An antibody Fv against a PNKP phosphatase domain-containing protein

An arginine on one of the target's helices is the landmark of this site, with two more arginines close by, an adjoining loop and a second helix rich in glutamates. The target is a polynucleotide kinase PNKP phosphatase domain-containing protein, possibly just one domain of it, and the binder is an antibody Fv. Every structure and every effect on binding described here comes from computation, not from measurement.

Target sequence: MKTIICDIDGTIFEYVKGGHYDLVYKNAKILPGVKEKFQEWEVKGCRIVLITGRRESVREVTERELRRNGIPFDMLIMGFADTGRVLINDINWKGKVKAHAVNMKRDEGFENINWEECEL

Starting Fv: VH: QVQLQQSGPEVVKPGASVKMSCKASGYTFTNYAMHWVRQKPGQGLDWIGYIDPFLGEADYDEKFKGKATLTSDTSTSTAYMELSSLRSEDTAVYYCARNLLRYDSSYIFAYWGQGTLVTVSS VL: DIVMTQSPDSLAVSLGERVTMNCKSSQSLLDDGLKKDLLAWYQQKPGQSPKLLIYWASLRASGVPDRFSGSGSGTDFTLTISSVQAEDVAVYYCQQTLSRATFGGGTKLEIK

In silico complex, binder last:
Amino acid sequence: MKTIICDIDGTIFEYVKGGHYDLVYKNAKILPGVKEKFQEWEVKGCRIVLITGRRESVREVTERELRRNGIPFDMLIMGFADTGRVLINDINWKGKVKAHAVNMKRDEGFENINWEECEL
Amino acid sequence: QVQLQQSGPEVVKPGASVKMSCKASGYTFTNYAMHWVRQKPGQGLDWIGYIDPFLGEADYDEKFKGKATLTSDTSTSTAYMELSSLRSEDTAVYYCARNLLRYDSSYIFAYWGQGTLVTVSS
Amino acid sequence: DIVMTQSPDSLAVSLGERVTMNCKSSQSLLDDGLKKDLLAWYQQKPGQSPKLLIYWASLRASGVPDRFSGSGSGTDFTLTISSVQAEDVAVYYCQQTLSRATFGGGTKLEIK
């Protein structure tokens, strides 16, 4: 049972460059295998935190498109910087890693990721 | 505790309409689809349709399109089904059932109401 | 439409016996993305609402005793009760969850 921290554009939905973001978000295209993996995580009791560079002004559209595509979440945190993201976490007293990172290729979807390496 | 409390039994004449309710408690109403299922006397189960109370959108089995209308009221956490142009073969128990997973129309019915008996007799 | 066929229509068994009942779908219920068969089992005791027992063919719902198990894949599925108890008298329904839910006709379980 883990906390999943997951990006949206290029990860859950196909990345769209250079458009009017409000209009683009109304027609978000889910990537292969994403919905199915989120269902599996929900059954396992995982907590799901979505993070995005999208601005708060498009929260409603973003939430409606996540709902239409069957993507559950416990939190949606918006307004992340366009630059890199750093997760800082301790290791447990037995030396077990508590933080994992999956750096997938943009728009690849979830079908070809080795989830066992993240204990998922 | 998740609870689905349905409205009481109805006895109506052919051609009438009936609107029944399913009041939800113990969870965030808008996070789950609400499904409706028919069971005719001594028979099995027929899926009617669902409503997504956040989107306000519904989907129906083909044989219930035009017969059933699904709505919800998020301020009271209540789902409704209206059945129109009732005939004797519509006599049945009608259940509401909550979907297992959030935001999903996966059709796995984790919690059920007690059922509403609708009797259509001349 | 996916047709769900259950067999037998009814069973009578002694307390403590192992029971199996079968469910067949007209097409595969395997979801390629999830790698799970989208089949559920419900128990309906006399005068009561249905109760979810099993989903994704083999996962027990919360609070369901471990004497209930589901198995099978593709188009052929089985519900097993390892040691039948008196409270297990019910009609059992299978249901495909792949496309707009359809139910089997049910299997009635009786004691004796």
């Amino acid at each position: 049972m883990k906390t999943i921290i997951c990006d949206i554009d290029g990860t859950i939905f196909e990345y769209v460059k250079g458009g009017h973001y409000d209009l683009v978000y109304k027609n978000a295209k889910i990537l292969p295998g994403v919905k199915e993996k989120f269902q599996e995580w929900e059954v396992k009791g995982c907590r799901i935190v979505l993070i995005t560079g999208r601005r708060e002004s498009v929260r409603e559209v973003t939430e409606r498109e996540l709902r239409r595509n069957g993507i559950p979440f416990d939190m949606l945190i918006m307004g992340f910087a366009d630059t890199g993201r750093v997760l800082i976490n301790d290791i447990n007293w037995k030396g077990k890693v508590k933080a994992h990172a999956v750096n997938m290729k943009r728009d690849e979807g979830f079908e070809n990721i080795n989830w066992e390496e993240c204990e998922l | 505790q998740v609870q689905l409390q349905q409205s009481g039994p109805e006895v109506v004449k052919p051609g009438a309409s009936v609107k029944m309710s399913c009041k939800a408690s113990g969870y965030t109403f808008t996070n789950y689809a609400m499904h409706w299922v028919r069971q005719k006397p001594g028979q099995g189960l027929d899926w009617i349709g669902y409503i997504d109370p956040f989107l306000g959108e519904a989907d129906y089995d083909e044989k219930f399109k035009g017969k059933a209308t699904l709505t919800s009221d998020t301020s009271t956490s209540t789902a409704y089904m209206e059945l129109s142009s009732l005939r004797s073969e519509d006599t049945a128990v009608y259940y509401c059932a909550r979907n297992l997973l959030r935001y999903d129309s996966s059709y796995i019915f984790a919690y059920w109401g007690q059922g509403t008996l609708v009797t259509v007799s001349s | 439409d996916i047709v769900m066929t259950q067999s037998p229509d009814s069973l009578a068994v002694s307390l403590g016996e192992r029971v199996t009942m079968n469910c067949k779908s007209s097409q595969s219920l395997l979801d390629d993305g999830l790698k799970k068969d989208l089949l559920a089992w419900y128990q309906q005791k006399p005068g009561q609402s249905p109760k979810l027992l099993i989903y994704w063919a083999s996962l027990r719902a919360s609070g369901v005793p471990d004497r209930f198990s589901g198995s099978g894949s593709g188009t052929d599925f089985t519900l097993t009760i390892s040691s039948v108890q008196a409270e297990d008298v019910a009609v059992y329904y299978c249901q495909q969850t792949l496309s707009r839910a359809t139910f089997g006709g049910g299997t009635k379980l009786e004691i004796k």

Numbering runs sequentially along each chain. Binder residues are labelled heavy or light, and all others belong to the target. At the start, heavy CDR-H2 covers target Arg64, Arg67 (the landmark) and Arg68, CDR-H3 reaches the loop from Gly70 to Asp74, and the light chain faces the acidic helix. Each mutant is made from, and compared with, the best design so far, called the baseline.

Heavy L55F changes a CDR-H2 leucine that rests against target Arg64, Arg67 and Arg68. The mutation is favored by the calculation and becomes part of the baseline. Phenylalanine meets the same arginines, and its flat ring probably suits their long stems and planar, charged tips better than leucine does. Nearby, heavy Asn31 gains a hydrogen bond to Arg67, while heavy Asp52 loses its salt bridge to that residue.

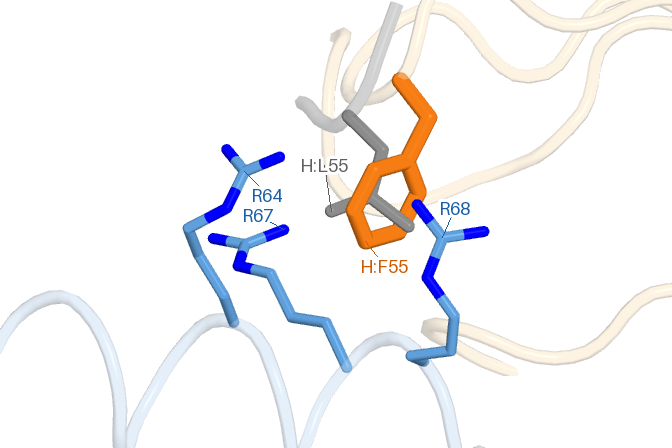
Heavy L55F beside target Arg64, Arg67 and Arg68, with the old side chain in gray, the new one in orange and target residues in blue. The close-ups each come from a single predicted structure, whose polar contacts are dashed; the text follows the consensus of the predictions, so the two can differ.

Light W56L replaces a CDR-L2 tryptophan lying across target Gln39, Glu40 and Val43. Predicted affinity is lower, so the tryptophan stays. Leucine reaches only Val43, which suggests that a broad side chain is needed to span this face of the helix.

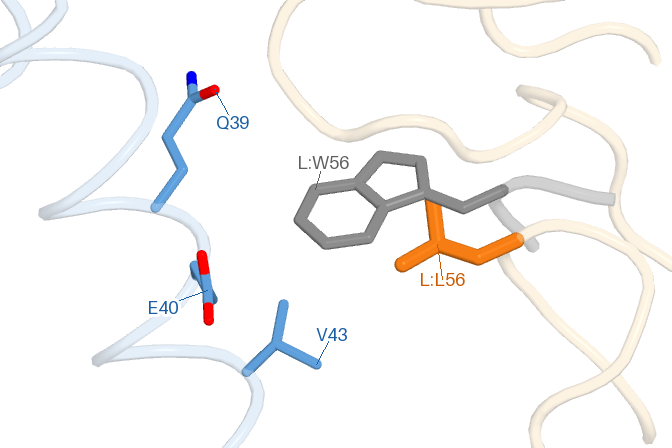
Light W56L with target Gln39, Glu40 and Val43.

Heavy F55D puts a negative charge in place of the ring that covers the target's arginine cluster. It comes out behind in the prediction. Despite its complementary charge, aspartate makes no lasting contact. Heavy Phe54 also loses Arg64, and heavy Glu57 loses its salt bridge to Arg68. The ring may therefore help seat the whole loop, something a short carboxylate cannot do.

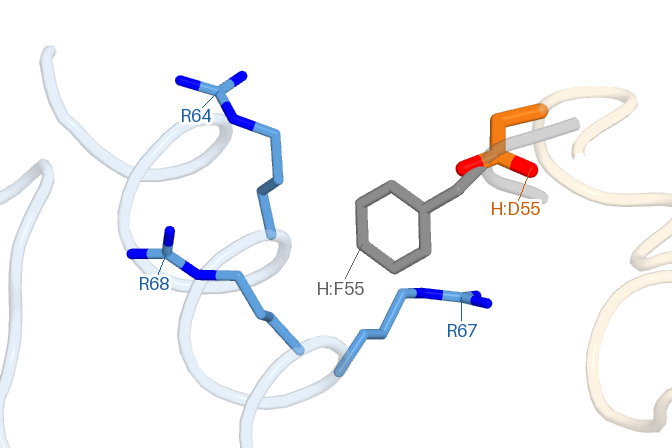
Heavy F55D with target Arg64, Arg67 and Arg68.

The next mutant is heavy F54L + heavy D104S + light Y55M. In the baseline, heavy Phe54 lies against target Arg64 and Arg67, heavy Asp104 hydrogen-bonds to Gln39, and light Tyr55, a framework residue, touches Val43. The calculation disfavors the combination. Leucine keeps only Arg67, while serine and methionine merely graze their partners. Heavy Asn31 loses its bond to Arg67, and light Trp56 loses Gln39. Contact thins at every mutated position, so the cost cannot be assigned to any one of them.

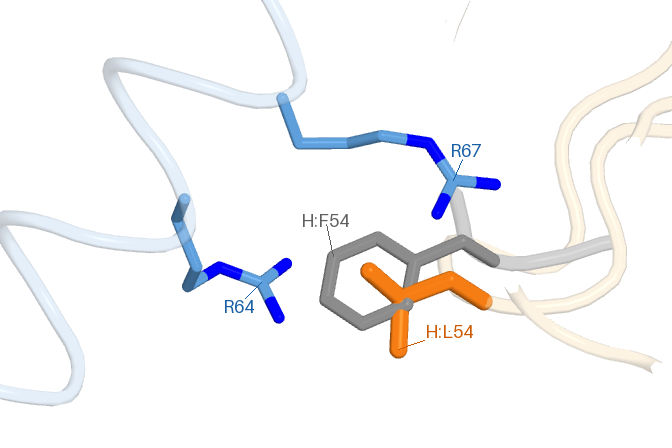
Heavy F54L with target Arg64 and Arg67.

Heavy Y103D alters a CDR-H3 tyrosine that fits against target Arg67 and the loop from Gly70 to Phe73. The change is predicted to be tolerated, with no clear gain, and is not kept. Aspartate retains Gly70, forms a salt bridge with Lys35 and takes over the hydrogen bond to Gln39 from heavy Asp104. These polar contacts seem to make up for the lost aromatic surface.

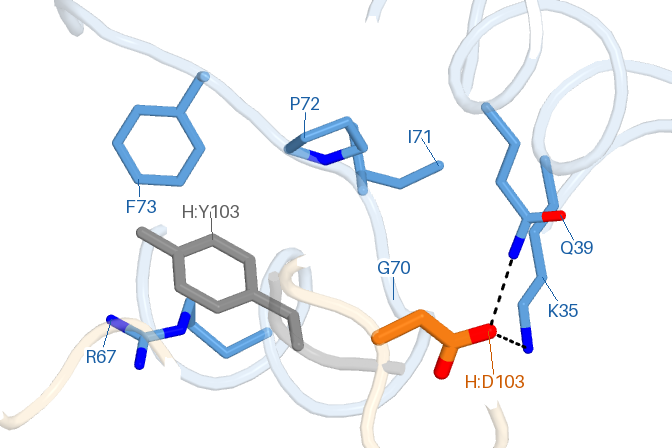
Heavy Y103D with target Lys35, Gln39, Arg67 and Gly70 to Phe73.

Light L34N swaps a CDR-L1 leucine touching target Glu36 for a polar residue of similar size. Predicted affinity is about the same, and the baseline stands. Asparagine touches Glu36 too, so this contact apparently does not depend on a hydrophobic side chain.

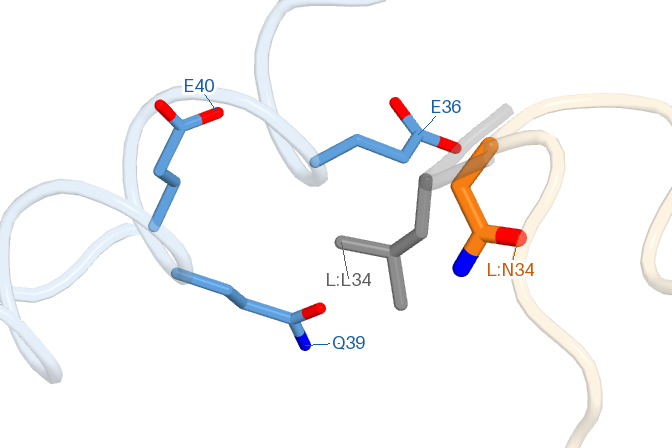
Light L34N with target Glu36, Gln39 and Glu40.

Heavy N31I + F55P + Y103L changes residues in all the heavy CDRs, each in contact with target Arg67. Heavy Asn31 hydrogen-bonds to it, heavy Phe55 covers it and the neighboring arginines, and heavy Tyr103 lies against it and the adjoining loop. This mutant is predicted to be severely damaging. The model cannot place it reliably on the target, so there are no new contacts to interpret. Stripping several partners from Arg67 at once is a plausible cause, and proline may also distort CDR-H2, but the effects cannot be separated.

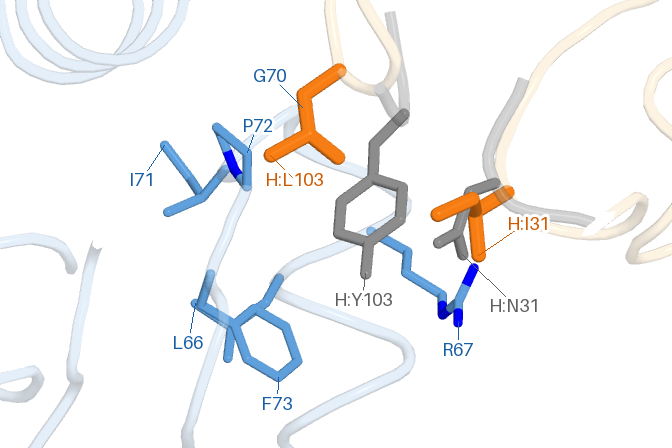
Heavy Y103L and N31I, laid onto the earlier design's pose, with target Leu66, Arg67 and Gly70 to Phe73.

Heavy F54Y adds a hydroxyl to the ring that sits against target Arg64 and Arg67. The calculation is essentially indifferent, and the baseline keeps phenylalanine. Tyrosine lies against the same arginines, which suggests that the ring does the work and the hydroxyl is simply accommodated.

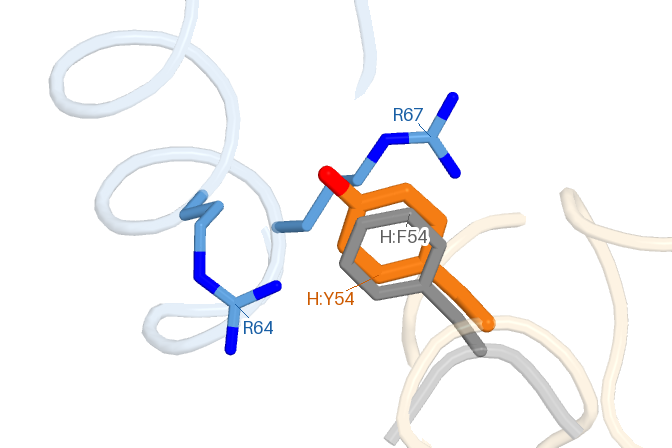
Heavy F54Y with target Arg64 and Arg67.

Heavy F54Q exchanges that same ring, with its contacts to Arg64 and Arg67, for a flexible amide. Predicted affinity is much lower. Glutamine hydrogen-bonds to Arg67, but it no longer covers either arginine, and the bonds from heavy Asn31 and the backbone of heavy Thr30 to Arg67 disappear. An aromatic ring here probably holds Arg67 where CDR-H1 can reach it.

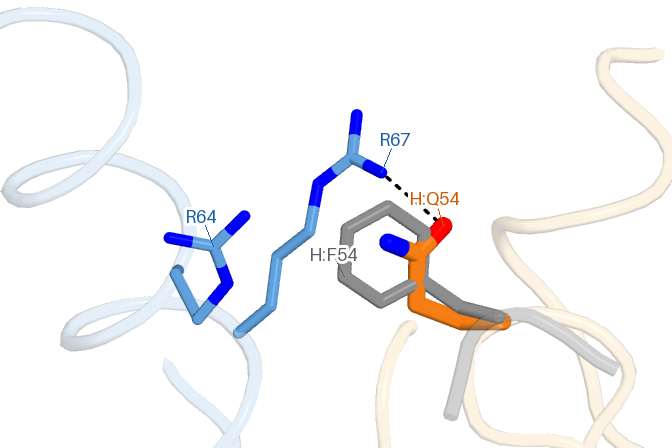
Heavy F54Q with target Arg64 and Arg67.

Heavy F55T places a small, branched, polar residue where phenylalanine contacts target Arg64, Arg67 and Arg68. The mutant is disfavored by the calculation. Like aspartate, threonine finds no stable partner, and again heavy Phe54 loses Arg64 and heavy Glu57 loses its salt bridge to Arg68. The same pattern from a charged and a neutral residue points to missing bulk as the likely problem.

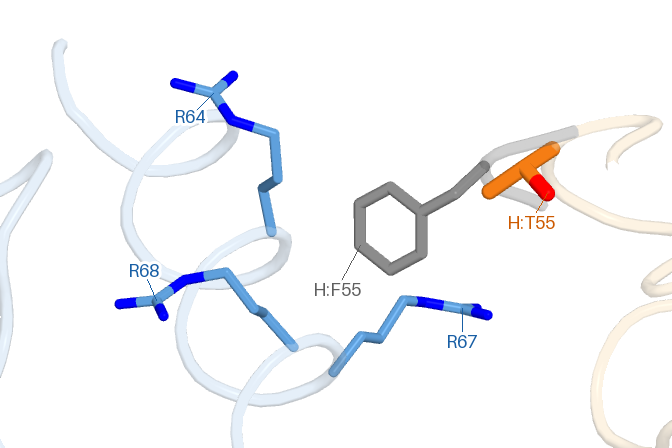
Heavy F55T with target Arg64, Arg67 and Arg68.

Heavy F54Y + heavy F55I + light G33R changes both rings on the target's arginine cluster, along with a CDR-L1 glycine that only brushes target Glu36. It falls behind the baseline in the prediction. Tyrosine keeps Arg64 and Arg67, but isoleucine reaches only Arg68. The new light Arg33 touches Pro32 and Glu36 and forms a salt bridge with Glu111. Since F54Y alone is neutral, isoleucine's poorer coverage is the likeliest cause, although the effect of light G33R is not isolated.

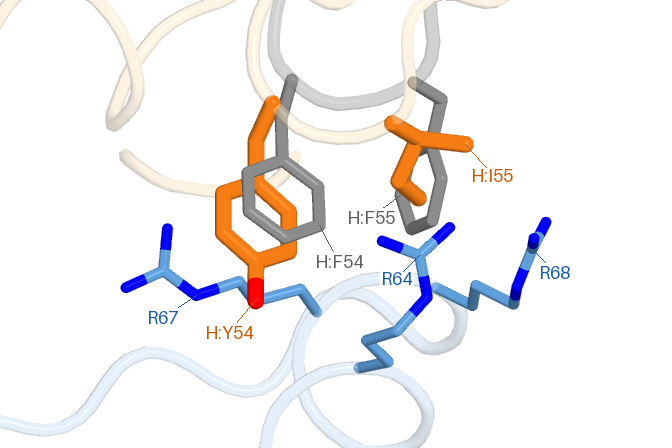
Heavy F55I and F54Y with target Arg64, Arg67 and Arg68.

Heavy D52N removes the charge from a CDR-H2 aspartate that has had no consistent target contact since L55F. It is predicted to be advantageous and joins the baseline. Asparagine has no consistent contact either, and the differences appear in the light chain. Light Leu34 now touches target Lys35, light Lys35 meets target Glu36 and forms a salt bridge with Glu111, and light Asp31 is no longer close to the like-charged Glu36. The Fv may settle slightly differently, but local contacts do not explain the gain.

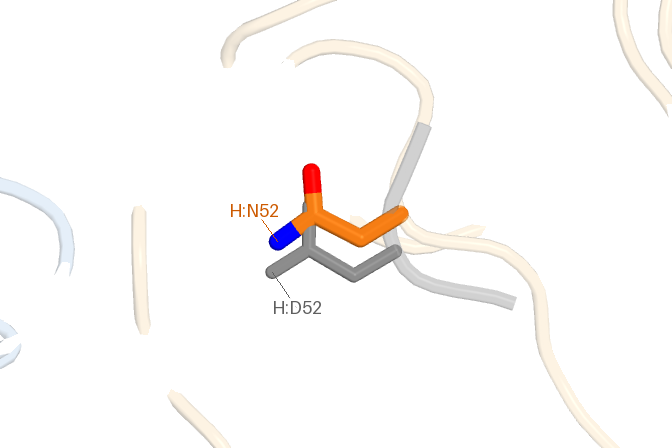
Heavy D52N, with no target residue near enough to be drawn.

The next mutant is heavy Y103T + heavy D104T + light L34F. In the current baseline, heavy Tyr103 lies along target Arg67 and the adjoining loop, heavy Asp104 hydrogen-bonds to Gln39, and light Leu34 touches target Lys35 and Gln39. Predicted affinity drops, and the mutations are discarded. Heavy Thr103 reaches only Gln39 and Gly70, heavy Thr104 makes no lasting contact, and light Phe34 sits against Glu36. Heavy Thr30 loses its bond to Arg67, light Lys35 loses Glu36 and Glu111, and light Asp31 is back near Glu36. Unlike aspartate at heavy 103, threonine offers no salt bridge to offset the lost ring, which may account for part of the drop.

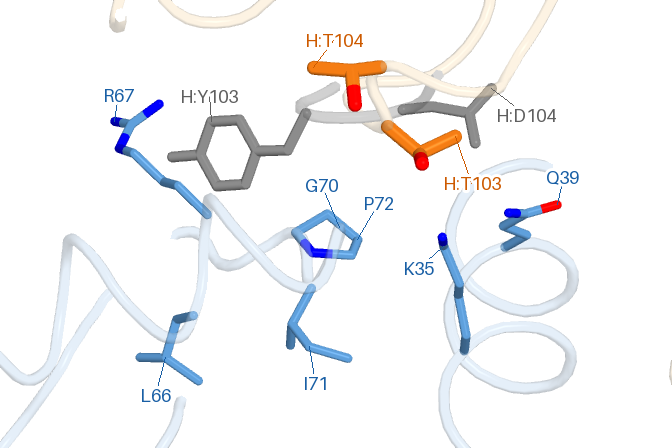
Heavy Y103T and D104T with target Lys35, Gln39, Leu66, Arg67 and Gly70 to Pro72.

Heavy F54Y + heavy Y107G + light T97S combines a change at the arginine cluster with changes in CDR-H3 and CDR-L3. Heavy Phe54 now touches only target Arg67, while heavy Tyr107 and light Thr97 have no regular target contact. The mutant comes out ahead in the prediction, and all its mutations are kept. Heavy Tyr54 covers Arg64 as well as Arg67, whereas the glycine and serine make no steady contact. The regained Arg64 contact may help, as may indirect changes in loop shape. F54Y alone was neutral on the earlier baseline, however, so no single mutation can be credited.

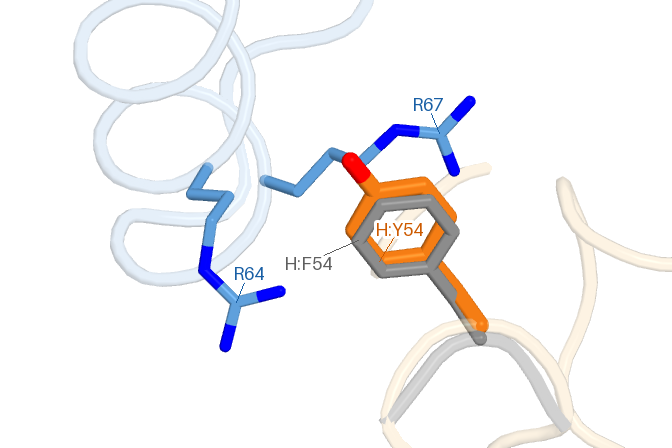
Heavy F54Y with target Arg64 and Arg67.

That mutant is the best design overall, carrying heavy D52N + F54Y + L55F + Y107G and light T97S. Its predicted affinity is far higher than that of the starting Fv, and its interface is modelled with confidence.

Final Fv: VH: QVQLQQSGPEVVKPGASVKMSCKASGYTFTNYAMHWVRQKPGQGLDWIGYINPYFGEADYDEKFKGKATLTSDTSTSTAYMELSSLRSEDTAVYYCARNLLRYDSSGIFAYWGQGTLVTVSS VL: DIVMTQSPDSLAVSLGERVTMNCKSSQSLLDDGLKKDLLAWYQQKPGQSPKLLIYWASLRASGVPDRFSGSGSGTDFTLTISSVQAEDVAVYYCQQSLSRATFGGGTKLEIK

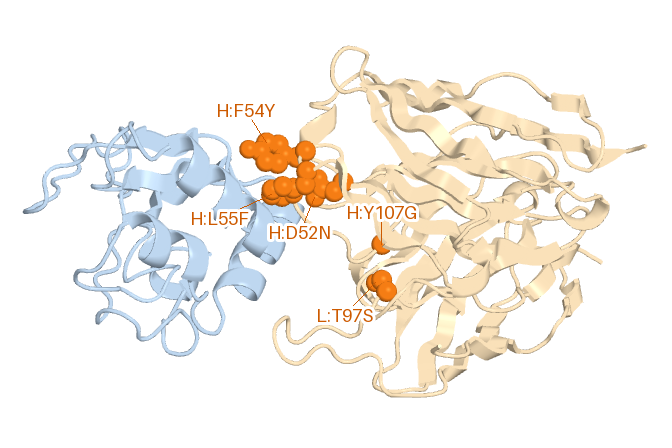
The whole final complex, with the target in pale blue, the binder in pale orange and side chains that differ from the start as orange spheres.

Above all, the predictions favor aromatic rings over the target's arginine cluster: phenylalanine or tyrosine at heavy 54 and phenylalanine at heavy 55. Around these, heavy Thr30 and Asn31 hydrogen-bond to Arg67, and heavy Glu57 pairs with Arg68. Neutral asparagine is preferred to aspartate at heavy 52. In CDR-H3, heavy Arg102 forms salt bridges with target Glu42 and Asp74 and heavy Leu101 rests against Gln39 and Glu42, though neither was mutated. Heavy 103 accepts either a tyrosine along the target loop or an aspartate that reaches target Lys35.

On the acidic helix, the predictions favor tryptophan over leucine at light 56, covering Gln39 and Val43, while light 34 tolerates leucine or asparagine. In the final model, light Lys36 adds salt bridges to target Glu36 and Glu40. The changes to avoid are those that trade a ring at heavy 54 or 55 for a small or polar side chain, even one able to bond with arginine, and those that remove several of Arg67's partners together.